The target is a bacterial RES domain-containing protein, or possibly one domain of it: MLSGWRICRRPFADLSGEGARQVGGRWNTPGQPMLYTAATPELAALEVRVHLDLAPDLIPDDYVLMRVDLGGLAIETVTAIPVDPAAFGDRWLAERRTPVLRVPSAIIAESSNLLINPLHPDGPGRMGPVRDFTFDARLWLPLR

The starting design was an 89-residue helical minibinder: MSLKEQLEKVRQMQKKLVLLFQDVTDGDEGKIPEFFKEADKLKEYVNKVIEENKDDEEAKEELELVKKRIKAMEKEVQELKERVEKANQ

Predicted starting complex, target first:
């Protein structure tokens, strides 16, 4: 029972991959949608946290945790990050090889992100519960 | 305006900039120009507050950290902007 996990602000909690279509990401250039999820909720939190270099009281209060049910979907697995991950992802999207691409996390290589092609005939899976998410305050212990 | 009031204005300007940053990184590329405009306004105001309060080392350290955070966001938005521009060529 494979699940992808995504932490985002509430208005963006969907399966469209539209944000990545507009501005791209590590594994795609703008133009085609890609839905970025993590294989675990803790990795999803870490992926967001590394870009939240803000005082805790400035963190938006509308973050949510979304689970995507990916059970039964075919998976291609990348074991080493290629020289050009965006070019690899663009080709995987265009060729529609699988609905899900498992890739190493750039933060913790032993952990995986699960990239989803929303335009694949078998994708993007089914959206599970969406619930409010608050980052634990200990992630922001004061730096003196 | 007191230092306390100046710091509160910095915090409100930071909040606005963070929301723009989040919108841009979530795919609203149309907000990129507004992001840079507001980032410039905040940097200018932070520098003004530092200059007017040179004797307060704690405030200066806090405000220099704010400038570092702005620069990190600007770098990310600039990379995103270039990626979008390249895709449109």
């Amino acid at each position: 029972m494979l699940s992808g996990w995504r932490i985002c602000r509430r208005p963006f909690a969907d399966l469209s991959g539209e944000g990545a279509r507009q501005v791209g990401g590590r594994w795609n250039t703008p133009g085609q949608p890609m839905l970025y999820t993590a294989a675990t909720p803790e990795l999803a939190a870490l992926e967001v946290r590394v870009h939240l270099d803000l005082a805790p009281d400035l963190i938006p209060d509308d973050y949510v945790l979304m689970r995507v049910d990916l059970g039964g979907l075919a998976i291609e697995t990348v074991t080493a990050i290629p020289v050009d991950p965006a070019a690899f992802g663009d080709r995987w999207l265009a060729e529609r090889r699988t609905p899900v691409l498992r890739v190493p996390s750039a933060i913790i290589a032993e952990s995986s992100n699960l990239l989803i092609n929303p335009l694949h005939p078998d994708g993007p899976g089914r959206m599970g519960p969406v619930r409010d998410f608050t980052f634990d305050a200990r992630l922001w212990l004061p730096l003196r | 305006m007191s230092l306390k009031e100046q710091l509160e204005k910095v915090r409100q300007m930071q909040k606005k900039l963070v929301l723009l940053f989040q919108d841009v990184t979530d795919g609203d590329e149309g907000k990129i120009p507004e992001f840079f405009k507001e980032a410039d306004k905040l940097k200018e105001y932070v520098n003004k507050v530092i200059e007017e309060n040179k004797d307060d080392e704690e405030a200066k350290e806090e405000l220099e950290l704010v400038k570092k955070r702005i620069k990190a966001m600007e770098k990310e938005v600039q990379e995103l902007k270039e990626r979008v521009e390249k895709a449109n060529q």

In the starting model, binder helix 1 lay against the target's hydrophobic Leu54, Leu58 and Pro60 and formed salt bridges with its Arg9 and Asp57. Helix 3 met target Asp53, Val23 and Pro30. All structures and outcomes here were computed, not measured. Each step was compared with the current lead, the best design up to that point.

## Step 1: position 29

Binder glutamate 29, a helix 2 residue that only grazed target Gln22 and Val23, was changed to proline. The modelled interaction got stronger, and this variant became the current lead. Pro29 rested against target Val23, whose nonpolar side chain probably suited a hydrocarbon ring better than a carboxylate.

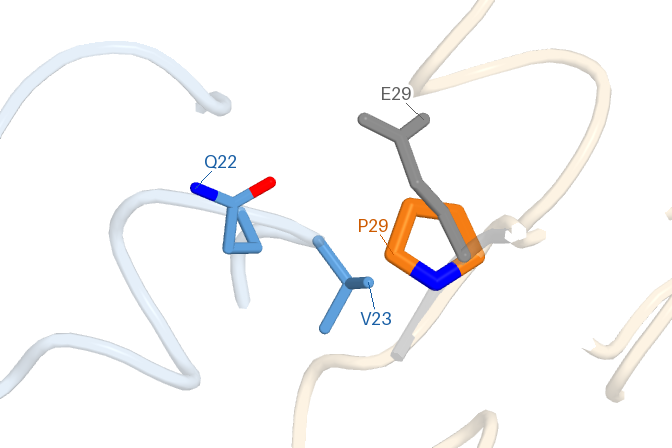
Glutamate 29 to proline, with the old side chain in gray, the new one in orange, and target Gln22 and Val23 in blue. Here and below, any dashes link polar atoms that lie close in one sampled model; the text goes by what most predictions agree on, which may be fewer bonds.

## Step 2: positions 28 and 84

This step combined aspartate 28 to asparagine, in a binder loop, with valine 84 to isoleucine, in helix 3. Asp28 had brushed target Val23, while Val84 sat against it. The pair was predicted to be harmless but was not kept. Both contacts persisted, and binder Pro29 reached target Gln22, apparently to little effect.

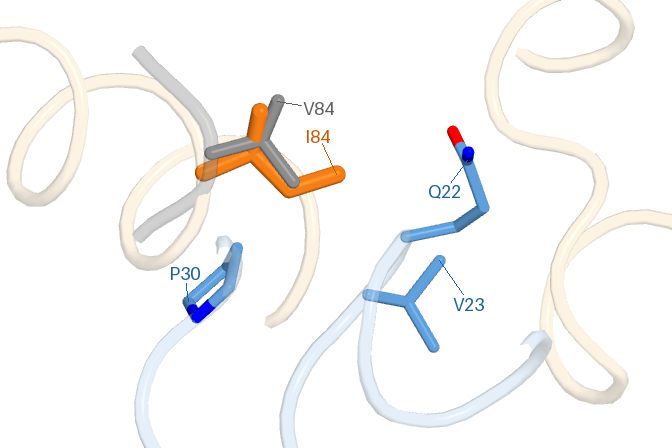
Valine 84 to isoleucine, with target Gln22, Val23 and Pro30.

## Step 3: position 76

In helix 3, glutamate 76, which scarcely reached target His51, became histidine. The modelled interaction was essentially unchanged, so the lead stood. His76 found no lasting partner, suggesting a peripheral position.

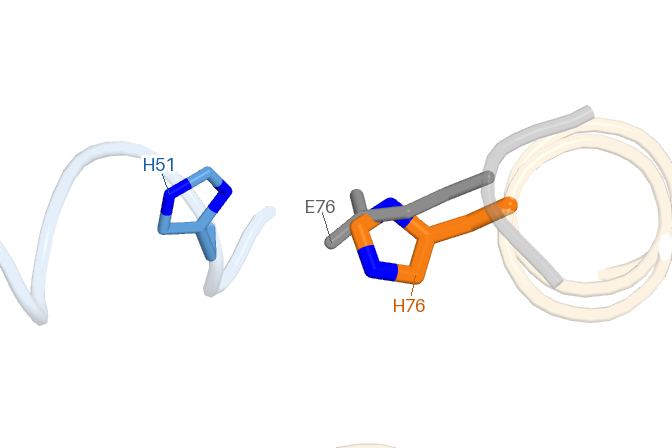
Glutamate 76 to histidine, with target His51.

## Step 4: position 19

Leucine 19 to glutamate replaced a helix 1 side chain lying against target Pro60. It was predicted to be tolerated, and the lead kept leucine. Glu19 only skimmed target Arg9, and binder Arg69 lost its packing and salt bridge with target Asp53. The contacts do not explain why these losses cost so little.

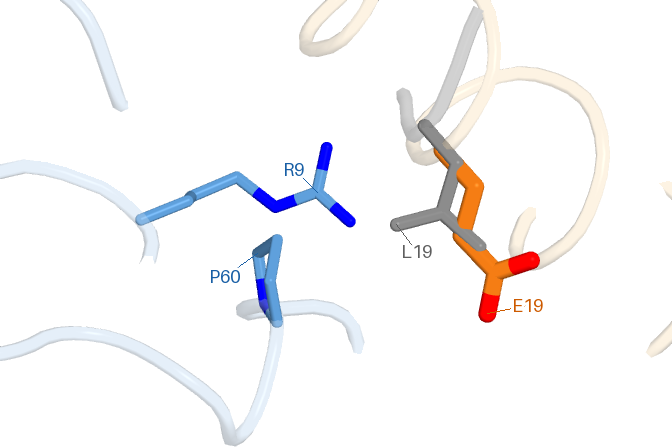
Leucine 19 to glutamate, near target Arg9 and Pro60.

## Step 5: position 22

Glutamine 22 in helix 1, which touched target Arg9 and Pro60 and hydrogen-bonded to target Tyr63, was changed to leucine. The substitution was predicted to be advantageous and was carried forward. Leu22 gave up the hydrogen bond but added target Leu52 to its neighbours. That hydrophobic fit may have outweighed both the missing bond and binder Arg69's lost contacts with target Asp53 and Leu54.

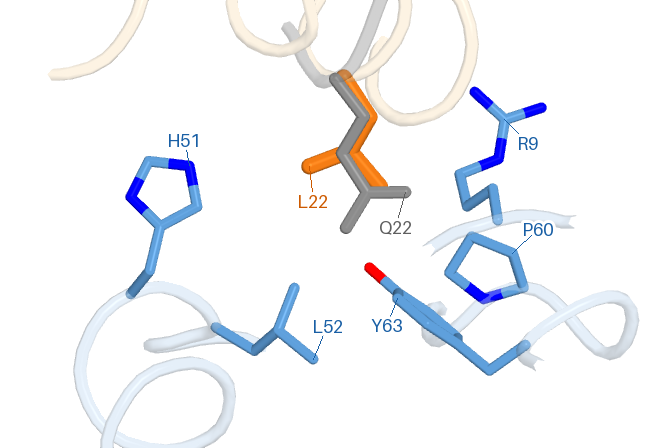
Glutamine 22 to leucine, among target Arg9, Leu52, Pro60 and Tyr63.

## Step 6: position 19

Binder leucine 19, still against target Pro60, became tyrosine. The modelled interaction held level, leaving the lead as it was. Tyr19 contacted target Arg9 and Pro60 and hydrogen-bonded to target Asp61. Such bonds may merely replace those made with water.

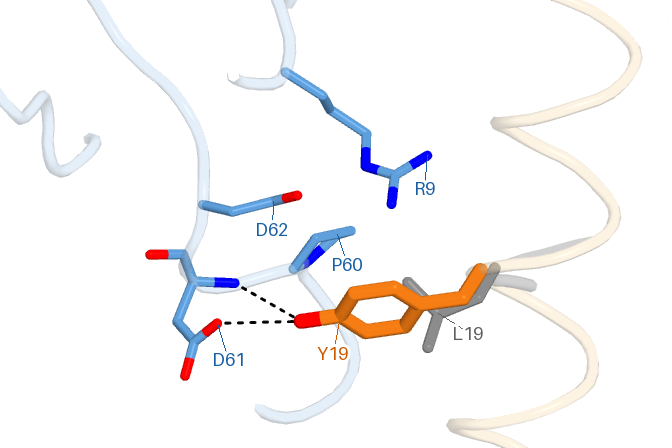
Leucine 19 to tyrosine, with target Arg9, Pro60 and Asp61.

## Step 7: positions 15 and 76

Lysine 15 to threonine, in helix 1, was paired with glutamate 76 to aspartate. Lys15 had lightly touched target Asp57 and Leu58, as Glu76 had target His51. Together they were predicted to be harmful, and both were dropped. Thr15 grazed only Leu58, and Asp76 had no stable contact. Removing a positive charge near Asp57 may have mattered, but neither substitution was tested alone.

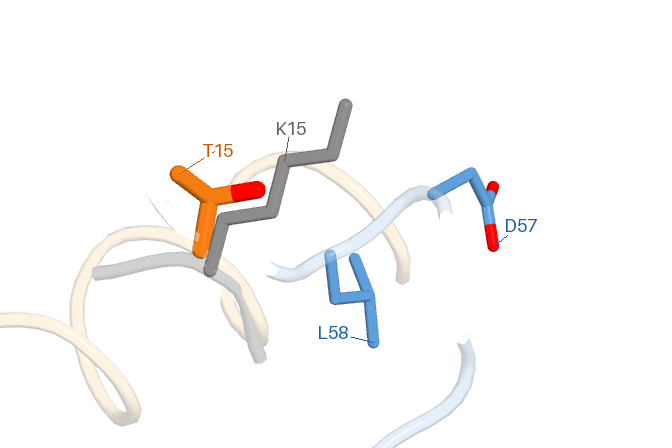
Lysine 15 to threonine, near target Asp57 and Leu58.

## Step 8: position 80

Leucine 80, resting on target Val23 from helix 3, was changed to isoleucine. This was predicted to be helpful and entered the lead. Ile80 met the same valine, perhaps fitting better because it branches nearer the backbone. Elsewhere, binder Leu22 gained a backbone hydrogen bond to target Arg9, binder Arg69 regained target Leu54, and binder Leu19 left target Pro60.

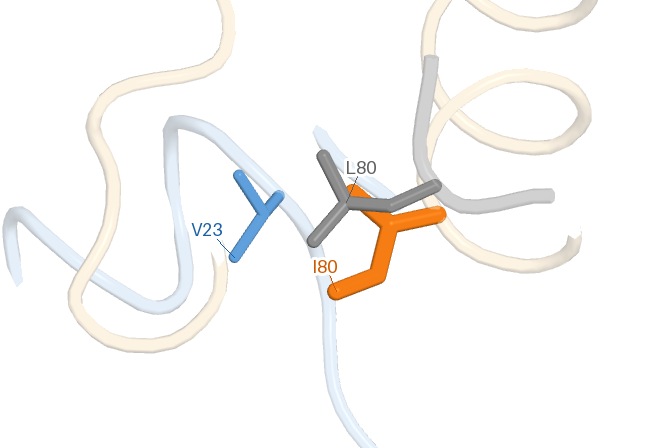
Leucine 80 to isoleucine, beside target Val23.

## Step 9: position 11

Arginine 11 to lysine altered a helix 1 residue that formed a salt bridge with target Asp57 and touched target Leu58. With no real change in the modelled interaction, arginine stayed. Lys11 lost Leu58 but preserved the charge pair.

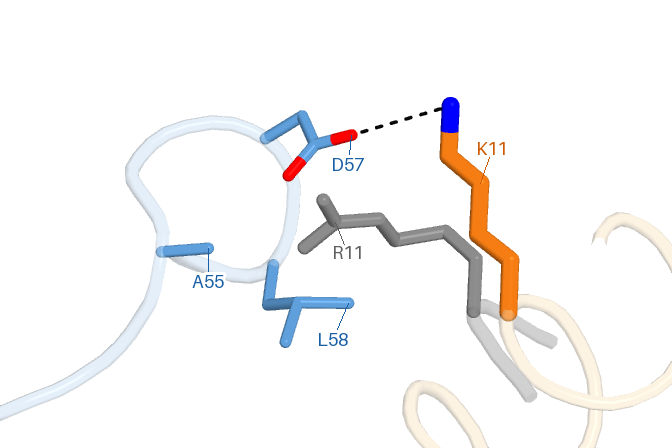
Arginine 11 to lysine, with target Ala55, Asp57 and Leu58.

## Step 10: position 22

Next came leucine 22 to methionine. The leucine had nestled against target Leu52 and Pro60, its backbone hydrogen-bonded to target Arg9. The modelled interaction got weaker, and leucine was retained. Met22 touched the same residues without that bond, and its longer, more flexible chain may have fitted less well.

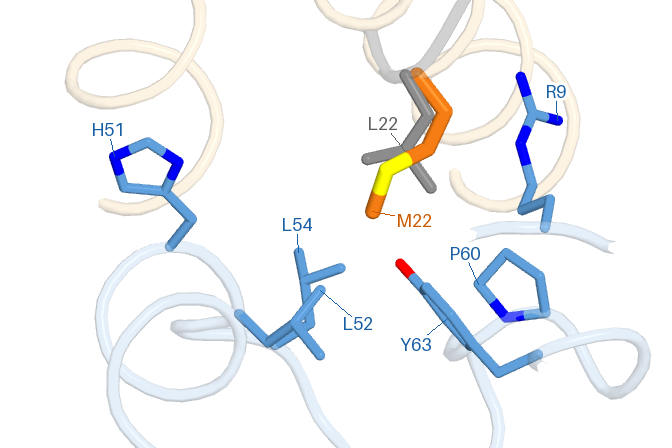
Leucine 22 to methionine, among target Arg9, Leu52 and Pro60.

## Step 11: position 11

Binder arginine 11, the partner of target Asp57 and Leu58, became asparagine. Although predicted to be harmless, this was not adopted. Asn11 hardly reached either residue, while binder Arg69 picked up target Ala55. The salt bridge therefore appeared dispensable.

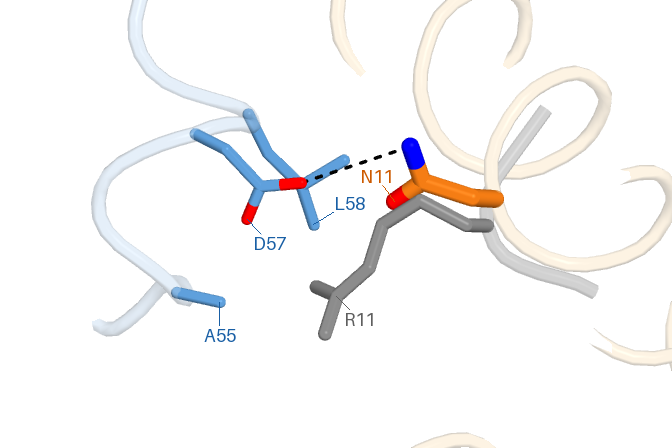
Arginine 11 to asparagine, with target Ala55, Asp57 and Leu58.

## Step 12: position 22

Leucine 22 to threonine again replaced the residue contacting target Arg9, Leu52 and Pro60. It was predicted to be tolerated, and the lead did not change. Thr22 hydrogen-bonded to Arg9, which lost its salt bridge with binder Asp26. Binder Val18 and Leu19 gained contact with Pro60, possibly compensating for the missing leucine.

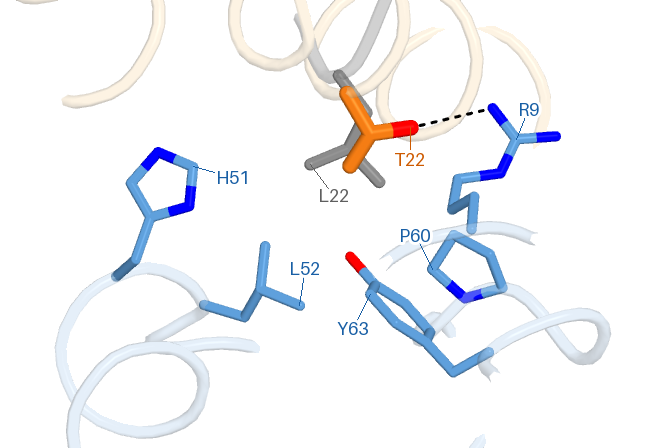
Leucine 22 to threonine, among target Arg9, Leu52 and Pro60.

## Step 13: position 29

Binder proline 29, seated against target Val23, was changed to serine. The substitution was predicted to be damaging and was discarded. Ser29 only brushed target Gln22 and Val23, while binder Leu22 lost its bond to target Arg9 and binder Arg69 lost target Leu54. Like glutamate, serine probably offered Val23 too little nonpolar surface.

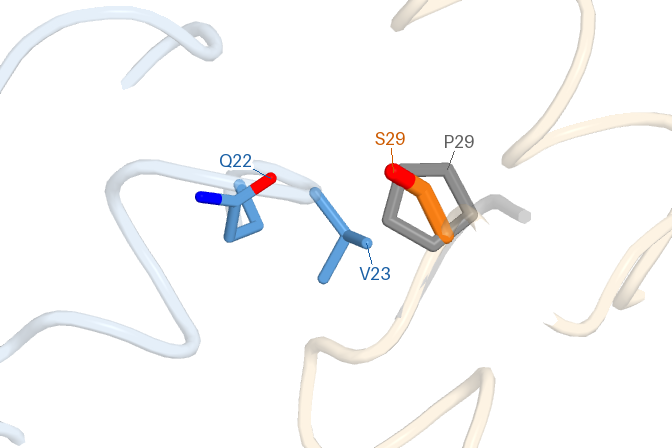
Proline 29 to serine, beside target Gln22 and Val23.

## Step 14: positions 28 and 69

Aspartate 28 to leucine came with arginine 69 to methionine. Asp28 had grazed target Val23, while Arg69, in helix 3, touched target Leu54 and hydrogen-bonded to the backbone of target Asp53. The modelled interaction got stronger, and both joined the lead. Leu28 lay against target Phe12, Met69 only skimmed target Leu54 and Leu58, and binder Leu19 regained target Pro60. Covering the aromatic ring is a plausible reason, though neither substitution can be credited alone.

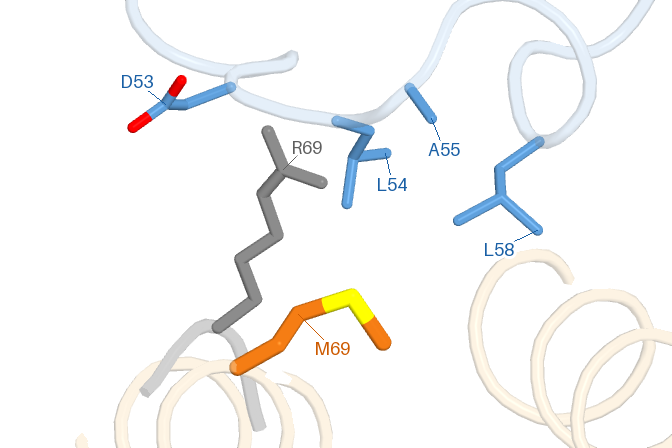
Arginine 69 to methionine, with target Asp53, Leu54 and Leu58.

## Step 15: position 11

Arginine 11 to lysine was repeated in the current lead, where the arginine still contacted target Asp57 and Leu58. Again it was predicted to be harmless and was not kept. Lys11 maintained the salt bridge with Asp57, consistent with a permissive position.

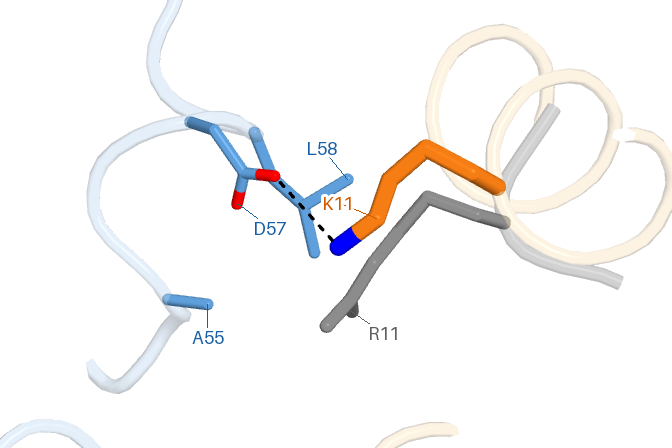
Arginine 11 to lysine, near target Ala55, Asp57 and Leu58.

## Step 16: position 15

Binder lysine 15, in faint contact with target Asp57 and Leu58, became arginine. The modelled interaction stayed about the same, so lysine remained. Arg15 formed a salt bridge with Asp57 and leaned on Leu58, perhaps adding little because binder Arg11 already engaged both.

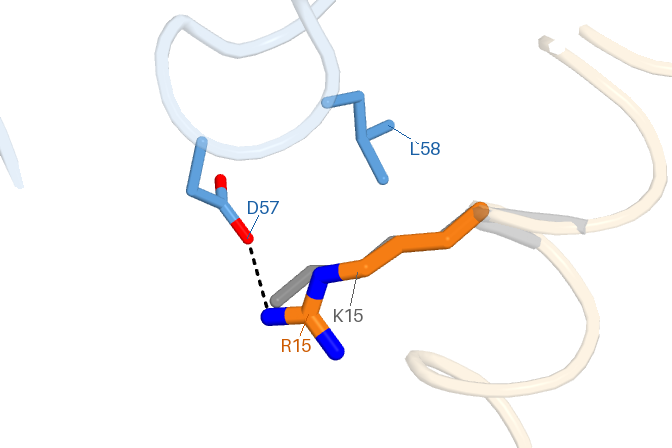
Lysine 15 to arginine, with target Asp57 and Leu58.

## What the predictions favor

The best design came from step 14 and was predicted to interact far more strongly than the start. It carried Leu22, Leu28, Pro29, Met69 and Ile80: MSLKEQLEKVRQMQKKLVLLFLDVTDGLPGKIPEFFKEADKLKEYVNKVIEENKDDEEAKEELELVKKMIKAMEKEVQEIKERVEKANQ

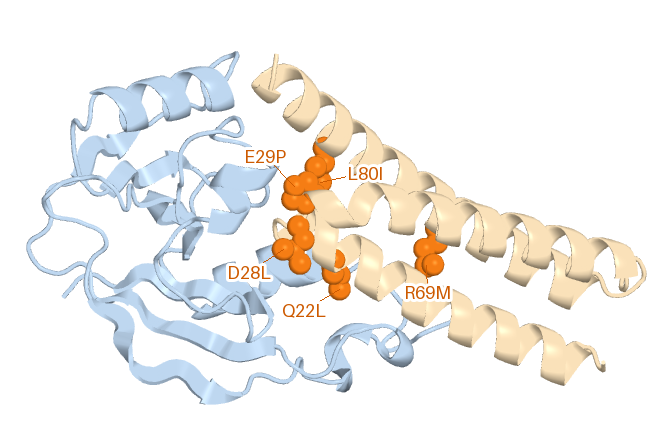
The final complex, with the target in pale blue, the binder in pale orange and the substituted side chains as orange spheres.

The predictions favor well-fitted nonpolar side chains over the target's hydrophobic patches. Around target Val23, that means proline at binder position 29, isoleucine at 80, and valine or isoleucine at 84. Leucine at 22 suits target Leu52 and Pro60, although threonine did about as well. Leucine at 28, against target Phe12, is favored together with methionine at 69.

Other modelled contacts went untested: binder Val18 on target Leu54 and Leu58, binder Asp23 and Asp26 paired with target Arg9, and binder Arg83 and Ala87 on target Pro30.

Binder positions 11 and 19 accepted varied chemistry, and extra polar bonds from 15 or 19 brought no predicted gain. The models argue against glutamate or serine at 29, glutamine or methionine at 22, and threonine at 15 combined with aspartate at 76.